# Mutating a minibinder against a Pseudoalteromonas chalcone isomerase family protein

The target was a chalcone isomerase family protein from Pseudoalteromonas.

Target sequence: MTYLFWDVYDASLYAPQGVYSQDQPFVLALRYLRELDGKEIAKRSLKEIEKQGITNSSQGERWLAEMEKIFPNVSKGTMLFGVRTPEGTTQFYQDKKLIGEVKDSEFTTRFFNIWLGEKTSEPAMRTELLGLK

Starting binder sequence: MKKRFRFEIPTEDGDIYGYFEYDEDDPDYFKVYFGDPEDFPDYEEDENDEYLIKLGAARRRIRI

Backbone model:
């Protein structure tokens, strides 16, 4: 019986030499476990970004528009990769294809902090992703 | 100087291989290569190459 919870995705974090730093490249891999609209994923992502701190309305509108343009509809088994580039941008891949990039360093920090930041709404996930005890 | 980070990401449908490549002397040079190691066009393994290593994994659930 799963009436109280839905599994959404499995996430895995990959970093150079196994050492995470928000100032270094890394890859966050998501394997989706259910169907979701790309626009709803974008809206949820912005809400999680806003939970971390102040986001002015024009900044939020730009970030939402970027994510809505990039994020595909997903289904069970869809693989999405978020790549923090050496330049501090966010590249998004679906499987082996680059599907978009957000060239905004504040977005990049705030976006990956959805999972990896100390202010995440999912601290248990953060602990598991970072390999902390 | 060019730097490379090799990666292997396990999936249910098999492993995804690749590497990142960037140039310390050219800030506009950043490339990601996906594919089997044999298919990398002019990749030559260097003992100084770095690897992306999995730190951990977690499942996202939501209450309904």
């Amino acid at each position: 019986m799963t009436y109280l919870f839905w599994d959404v995705y499995d996430a895995s974090l990959y970093a150079p030499q196994g050492v995470y730093s928000q100032d270094q490249p890394f890859v966050l891999a998501l394997r989706y476990l259910r169907e979701l609209d790309g626009k709803e994923i974008a809206k949820r992502s912005l809400k999680e970004i806003e939970k971390q701190g102040i986001t002015n309305s024009s900044q939020g509108e730009r970030w939402l528009a970027e994510m809505e343009k990039i994020f595909p509809n997903v289904s069970k088994g869809t693989m999405l990769f978020g790549v923090r580039t050496p330049e501090g941008t966010t590249q998004f891949y679906q499987d082996k294809k680059l599907i978009g990039e957000v060239k905004d360093s504040e977005f990049t920090t705030r976006f990956f902090n959805i999972w990896l930041g100390e202010k995440t709404s999912e601290p248990a996930m953060r602990t598991e992703l970072l390999g902390l005890k | 100087m060019k730097k490379r980070f090799r990666f292997e990401i396990p999936t249910e449908d098999g492993d995804i291989y690749g590497y990142f490549e960037y140039d310390e002397d050219d800030p506009d040079y950043f490339k990601v290569y996906f594919g089997d190691p044999e298919d990398f066009p002019d990749y030559e393994e260097d003992e100084n190459d770095e690897y992306l290593i999995k730190l951990g994994a977690a499942r996202r659930r939501i209450r309904i």

All structures and outcomes were computed predictions, and none was confirmed by experiment.

## Round 1: K54F

K54F was neither favored nor disfavored by the calculation, so the starting design remained the baseline. On binder strand 4, the lysine lay against target Y14; phenylalanine kept that contact and reached target S12, while binder L55 lost its packing against target L13. An aromatic ring beside the tyrosine brought no net gain.

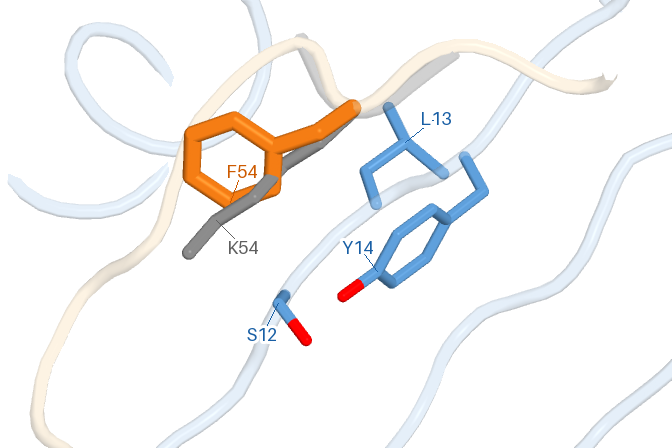
K54F beside target S12, L13 and Y14, with the old side chain gray, the new one orange and target residues blue. In every panel, a dashed line is a polar contact in that particular model; the text goes by what most predictions agree on, which may be fewer bonds.

## Round 2: G56F

The calculation strongly disfavored G56F. This strand 4 glycine formed backbone hydrogen bonds with target L13 and L129. Phenylalanine touched target L129 and G131 but gave up the bond to L129, and binder L55 lost contact with target Y14, Y20 and L130. A side chain here probably wedged the strand away from the target helix.

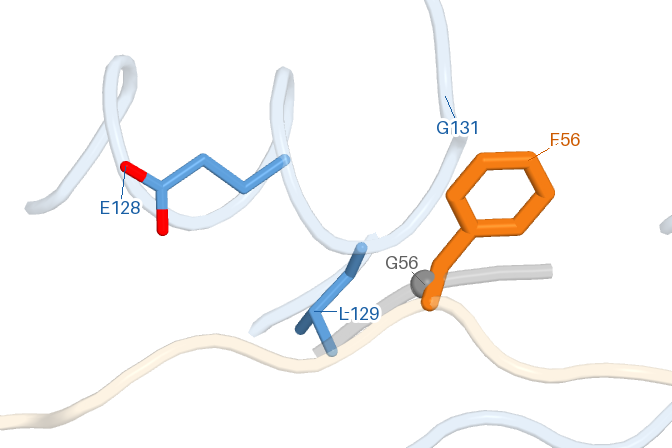
G56F with target E128, L129 and G131.

## Round 3: D28K

D28K was favored and became the new baseline. The aspartate, in a binder loop, had no consistent partner, whereas lysine rested against target E87. Binder E50 also gained contact with target Q17. Exchanging a negative charge for a positive one near a glutamate plausibly helped, although no salt bridge appeared.

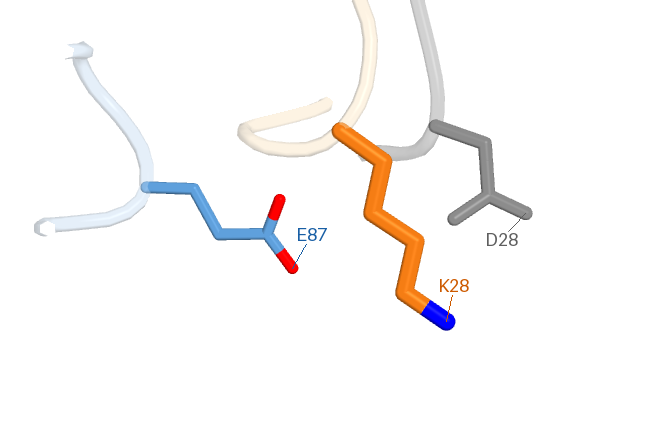
D28K next to target E87.

## Round 4: T11E+F20Y

The pair T11E+F20Y was disfavored. In a binder loop, E11 retained the threonine's contact with target M79 and formed a salt bridge with target R31, but binder E12 lost its own bridge to that arginine. On strand 2, tyrosine exchanged the phenylalanine's partners, target V27 and V83, for P16 and P25, and binder I16 left target F81. The hydroxyl may have suited the valine patch poorly, though neither mutation was tested alone.

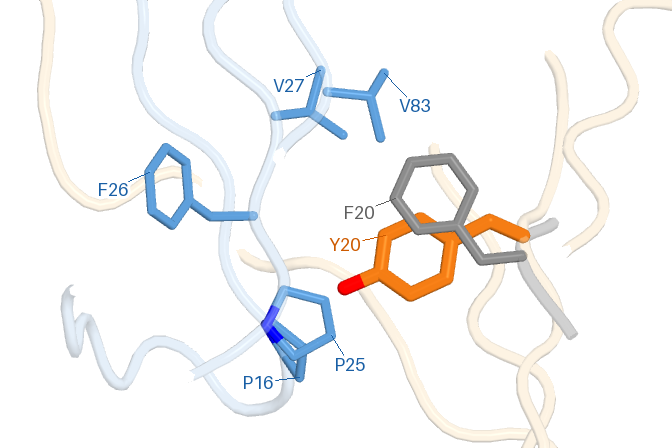
F20Y among target P16, P25, F26, V27 and V83.

## Round 5: R63K

R63K made no appreciable difference, and the baseline stood. Near the end of binder strand 4, arginine lay against target Y3 and F5 and hydrogen-bonded to Y3. Lysine preserved the packing without the bond, suggesting that the bond contributed little.

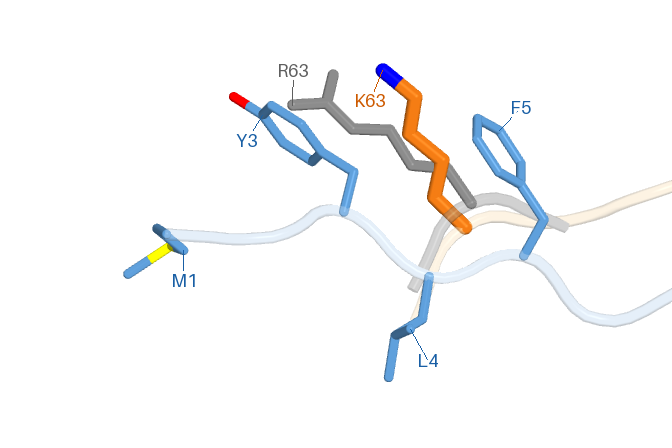
R63K near target M1, Y3, L4 and F5.

## Round 6: F30V+G56E

F30V+G56E was heavily disfavored by the calculation. In the baseline, binder loop residue F30 covered target V83, T85, P86 and Q91, and G56 bonded to the backbone of target L13 and L129. The mutant could not be placed reliably, so its contacts offered no explanation. Shrinking the ring and crowding the glycine site could both have contributed.

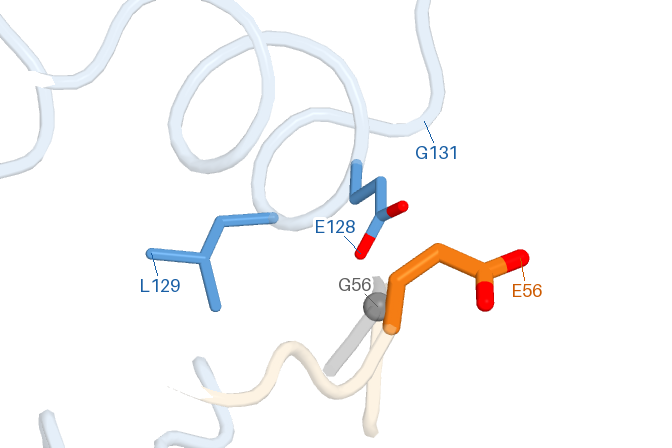
G56E with target E128, L129 and G131.

## Round 7: L52V

L52V was strongly disfavored. Leucine on binder strand 4 sat against target A15 and P16; valine touched Y14 and A15 instead, while binder F20 picked up P16. Valine is shorter and branches at the beta carbon, next to the backbone, a shape that may have fitted this surface poorly.

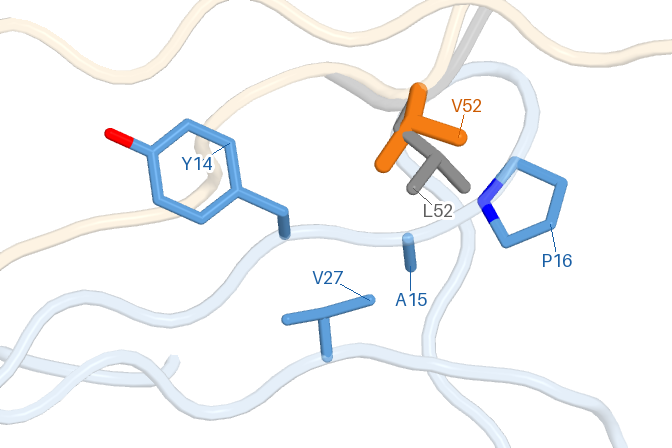
L52V beside target Y14, A15, P16 and V27.

## Round 8: F30M+R60K

The calculation disfavored F30M+R60K. Methionine in the binder loop held on to target T85 and P86 but lost V83 and Q91, and binder F20 lost target V27. On strand 4, lysine kept the arginine's backbone bonds to target V8 and Y9 and its salt bridge with E122, though not its packing against E122. The missing aromatic ring seemed the likelier cause, but the two effects were not separated.

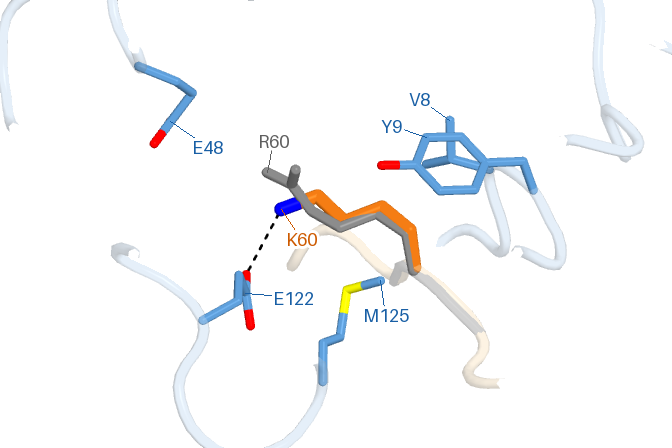
R60K among target V8, Y9, E48, E122 and M125.

## Round 9: A58L

A58L proved neutral and was not retained. Like alanine, leucine on binder strand 4 bonded to the backbone of target A11 and met helix residues M125, E128 and L129. Binder R59 gained packing with target D10, while binder R60 lost packing with V8, E122 and M125. The extra bulk apparently fitted at a neighbor's expense.

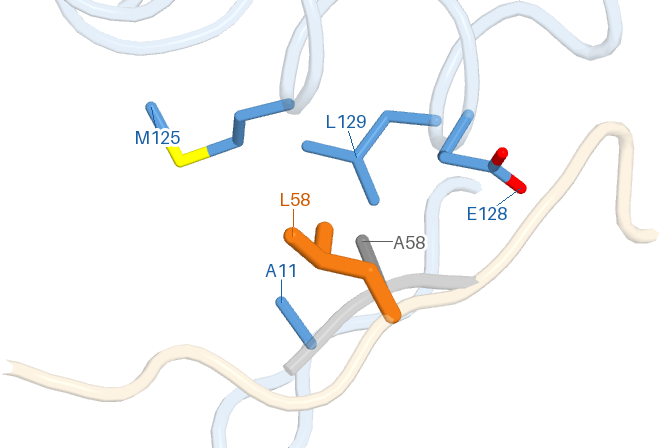
A58L with target A11, M125, E128 and L129.

## Round 10: L52A

L52A was disfavored by the calculation. Where leucine had packed against target A15 and P16, alanine only grazed the stretch from Y14 to Q17. Binder F20 traded target V83 for P16, and binder E50 lost its packing with Q17. Since alanine cost less than the larger valine, lost bulk alone seemed unable to explain round 7.

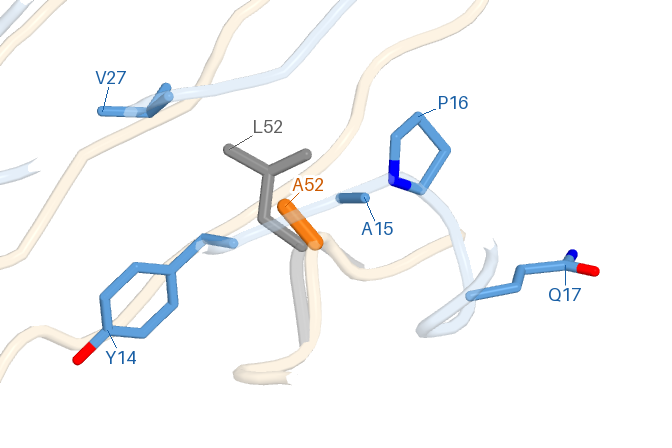
L52A near target Y14, A15, P16, Q17 and V27.

## Round 11: L52I

The calculation sharply disfavored L52I. Isoleucine repeated valine's pattern, touching target Y14 and A15 while losing P16, and binder F20 lost target V83. Leucine and isoleucine are equal in size, so the result pointed to beta branching as the difficulty, even though such residues generally suit strands.

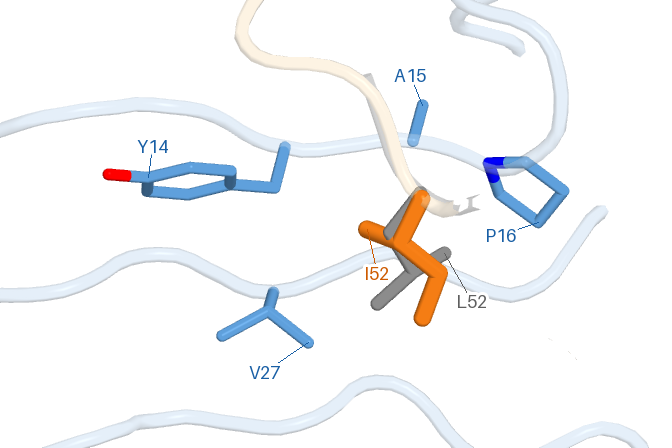
L52I beside target Y14, A15, P16 and V27.

## Round 12: F20D

F20D was disfavored by a wide margin. The ring on binder strand 2 had rested on target V27 and V83, whereas aspartate found no lasting partner. Despite some gains elsewhere, binder F5, Y22 and F30 lost target P16, P86 and V83, respectively. A carboxylate is costly to bury against valines and probably unsettled the surrounding hydrophobic face.

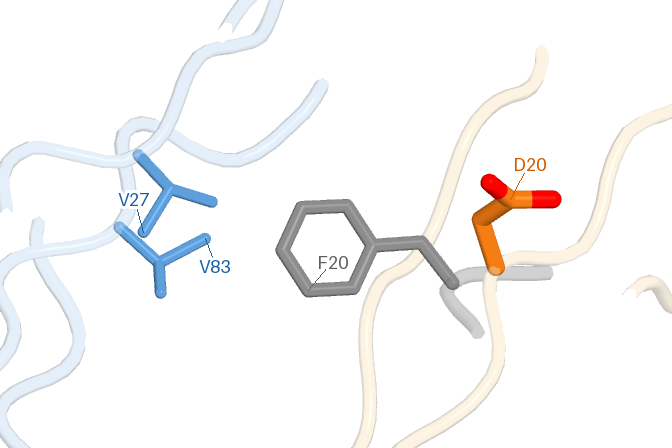
F20D with target V27 and V83.

## Round 13: Y51H+R63I

The calculation was indifferent to Y51H+R63I, leaving the baseline unchanged. On binder strand 4, histidine maintained the tyrosine's backbone bond to target Q17, an interaction that needs no particular side chain. Isoleucine, like lysine earlier, lay against target Y3 and F5 without the arginine's hydrogen bond. Both positions appeared tolerant.

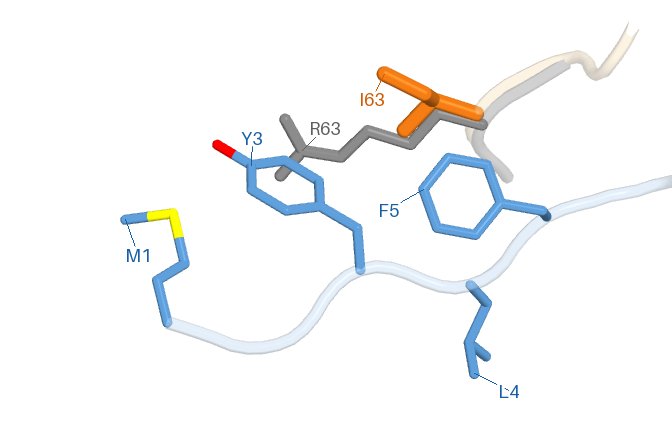
R63I near target M1, Y3, L4 and F5.

## Round 14: Y22M

Y22M was favored by the calculation and joined D28K in the baseline. Tyrosine on binder strand 2 had touched only target P86; methionine reached both P25 and P86. Its flexible, nonpolar chain probably adapted to the two proline rings better than a rigid aromatic group could.

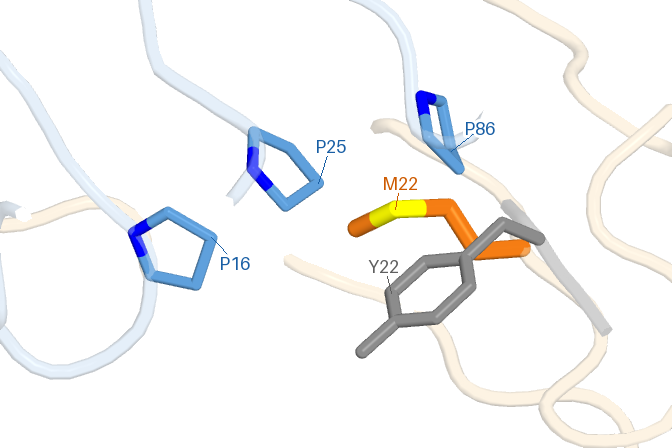
Y22M among target P16, P25 and P86.

## Round 15: F30P+K54F

F30P+K54F was strongly disfavored. Proline in the binder loop touched target P86 and E87, abandoning V83, T85 and Q91, while F54 again added S12 to its contact with Y14. Among other shifts, binder M22 lost target P25 and binder V32 lost target Y93. K54F alone had been neutral in the starting design, which implicated proline, with its smaller surface and constrained backbone.

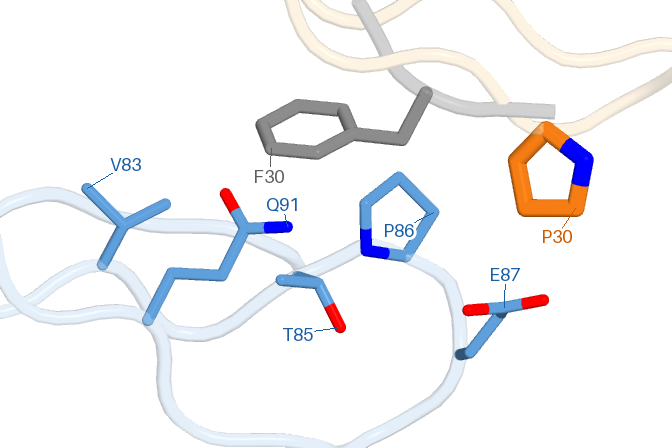
F30P with target V83, T85, P86, E87 and Q91.

## Round 16: E12D+L55I

The calculation favored E12D+L55I, and both mutations entered the baseline. Binder loop residue E12 had by then only brushed target R31 and G77; the shorter aspartate formed a salt bridge with R31. On strand 4, isoleucine kept the backbone bond to target L13 and packing with L13, G18, Y20 and L130, but shed Y14 and A15. Binder R60 also came near the like charge of target R44. The salt bridge was a plausible source of the gain, although neither mutation was isolated.

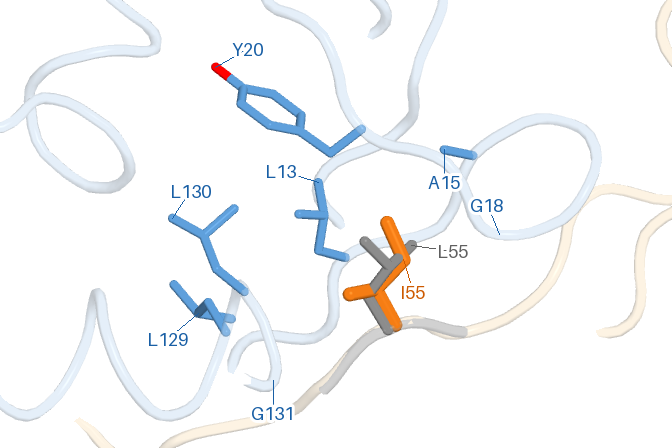
L55I among target L13, A15, G18, Y20, L129, L130 and G131.

## Round 17: I9V+R63K

I9V+R63K was disfavored. Valine on binder strand 1 still met target Y14 and F81, and K63 again lacked the hydrogen bond to target Y3. Binder I16 lost target D95 and K96, while binder F34 gained F81. Given the earlier neutrality of R63K, the smaller valine was the likelier cause, perhaps filling the space beside the aromatic rings less completely.

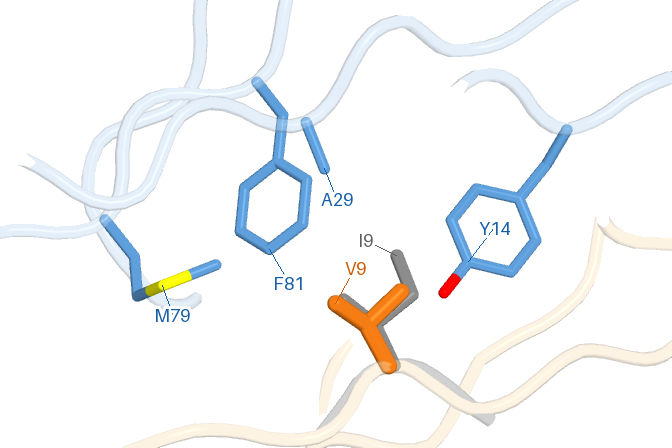
I9V beside target Y14, A29, M79 and F81.

## Round 18: P10R

The calculation heavily disfavored P10R. Proline on binder strand 1 only skimmed target Y14 and M79, and arginine only Y14, so direct contacts explained little. However, binder F5, T11 and I16 lost target P16, M79 and F81, respectively. Proline may have held the backbone in a shape that positioned those residues.

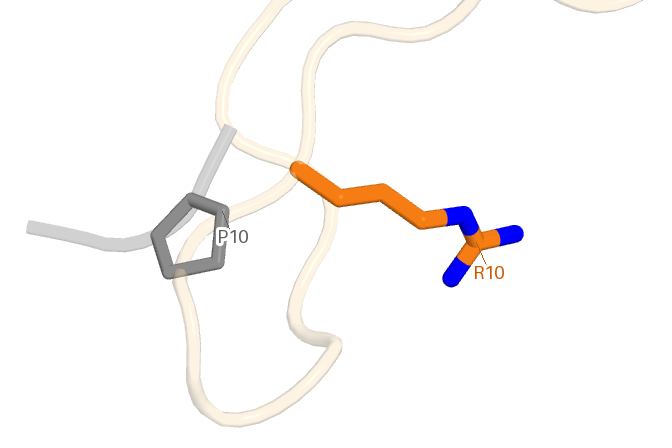
P10R, with the old binder laid onto the new pose and no target residue close enough to draw.

## Round 19: L52M

L52M came out about even with the baseline and was not adopted. Methionine preserved leucine's contacts with target A15 and P16 and added Y14 and F26, though binder E50 lost a hydrogen bond to target Q17. Alone among the replacements at this position it still reached P16, consistent with a preference for a long side chain without beta branching.

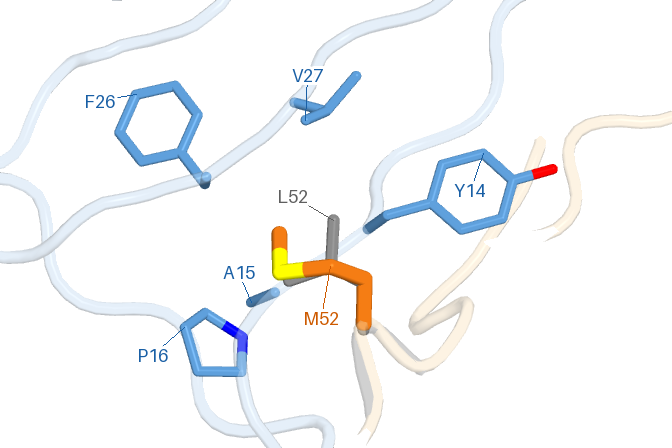
L52M with target Y14, A15, P16, F26 and V27.

## The final design: E12D+Y22M+D28K+L55I

The best design was the baseline established in round 16. The calculation strongly favored it over the starting binder, and its interface was predicted with confidence.

Final binder sequence: MKKRFRFEIPTDDGDIYGYFEMDEDDPKYFKVYFGDPEDFPDYEEDENDEYLIKIGAARRRIRI

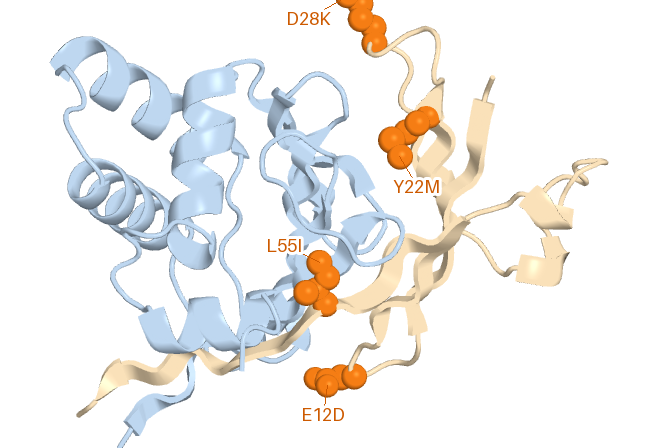
The whole final complex, with the target pale blue, the binder pale orange and the side chains that differ from the start as orange spheres.

## What the predictions favored against this target

The favored designs ran binder strand 4 along the target through backbone hydrogen bonds from L4 to Q17, with binder R59, R60 and R61 pairing with target acids D7, D10 and E122. Along that strand, the predictions preferred glycine at 56 and leucine or methionine at 52, with a branched hydrophobic residue at 55. Positions 51, 54, 58 and 63 accepted substitutions without benefit.

On the adjoining binder face, the predictions favored nonpolar coverage: phenylalanines at 20 and 30 around target V83, methionine at 22 against target P25 and P86, and probably isoleucine at 9. In the loops, favored designs carried complementary charges, with lysine at 28 beside target E87 and aspartate at 12, introduced together with I55, beside target R31.

The changes to avoid, as predicted, were a bulky side chain at binder position 56, a small or beta-branched one at 52, an acid at 20, arginine in place of P10 and, judging from paired mutations only, removal of the ring at 30.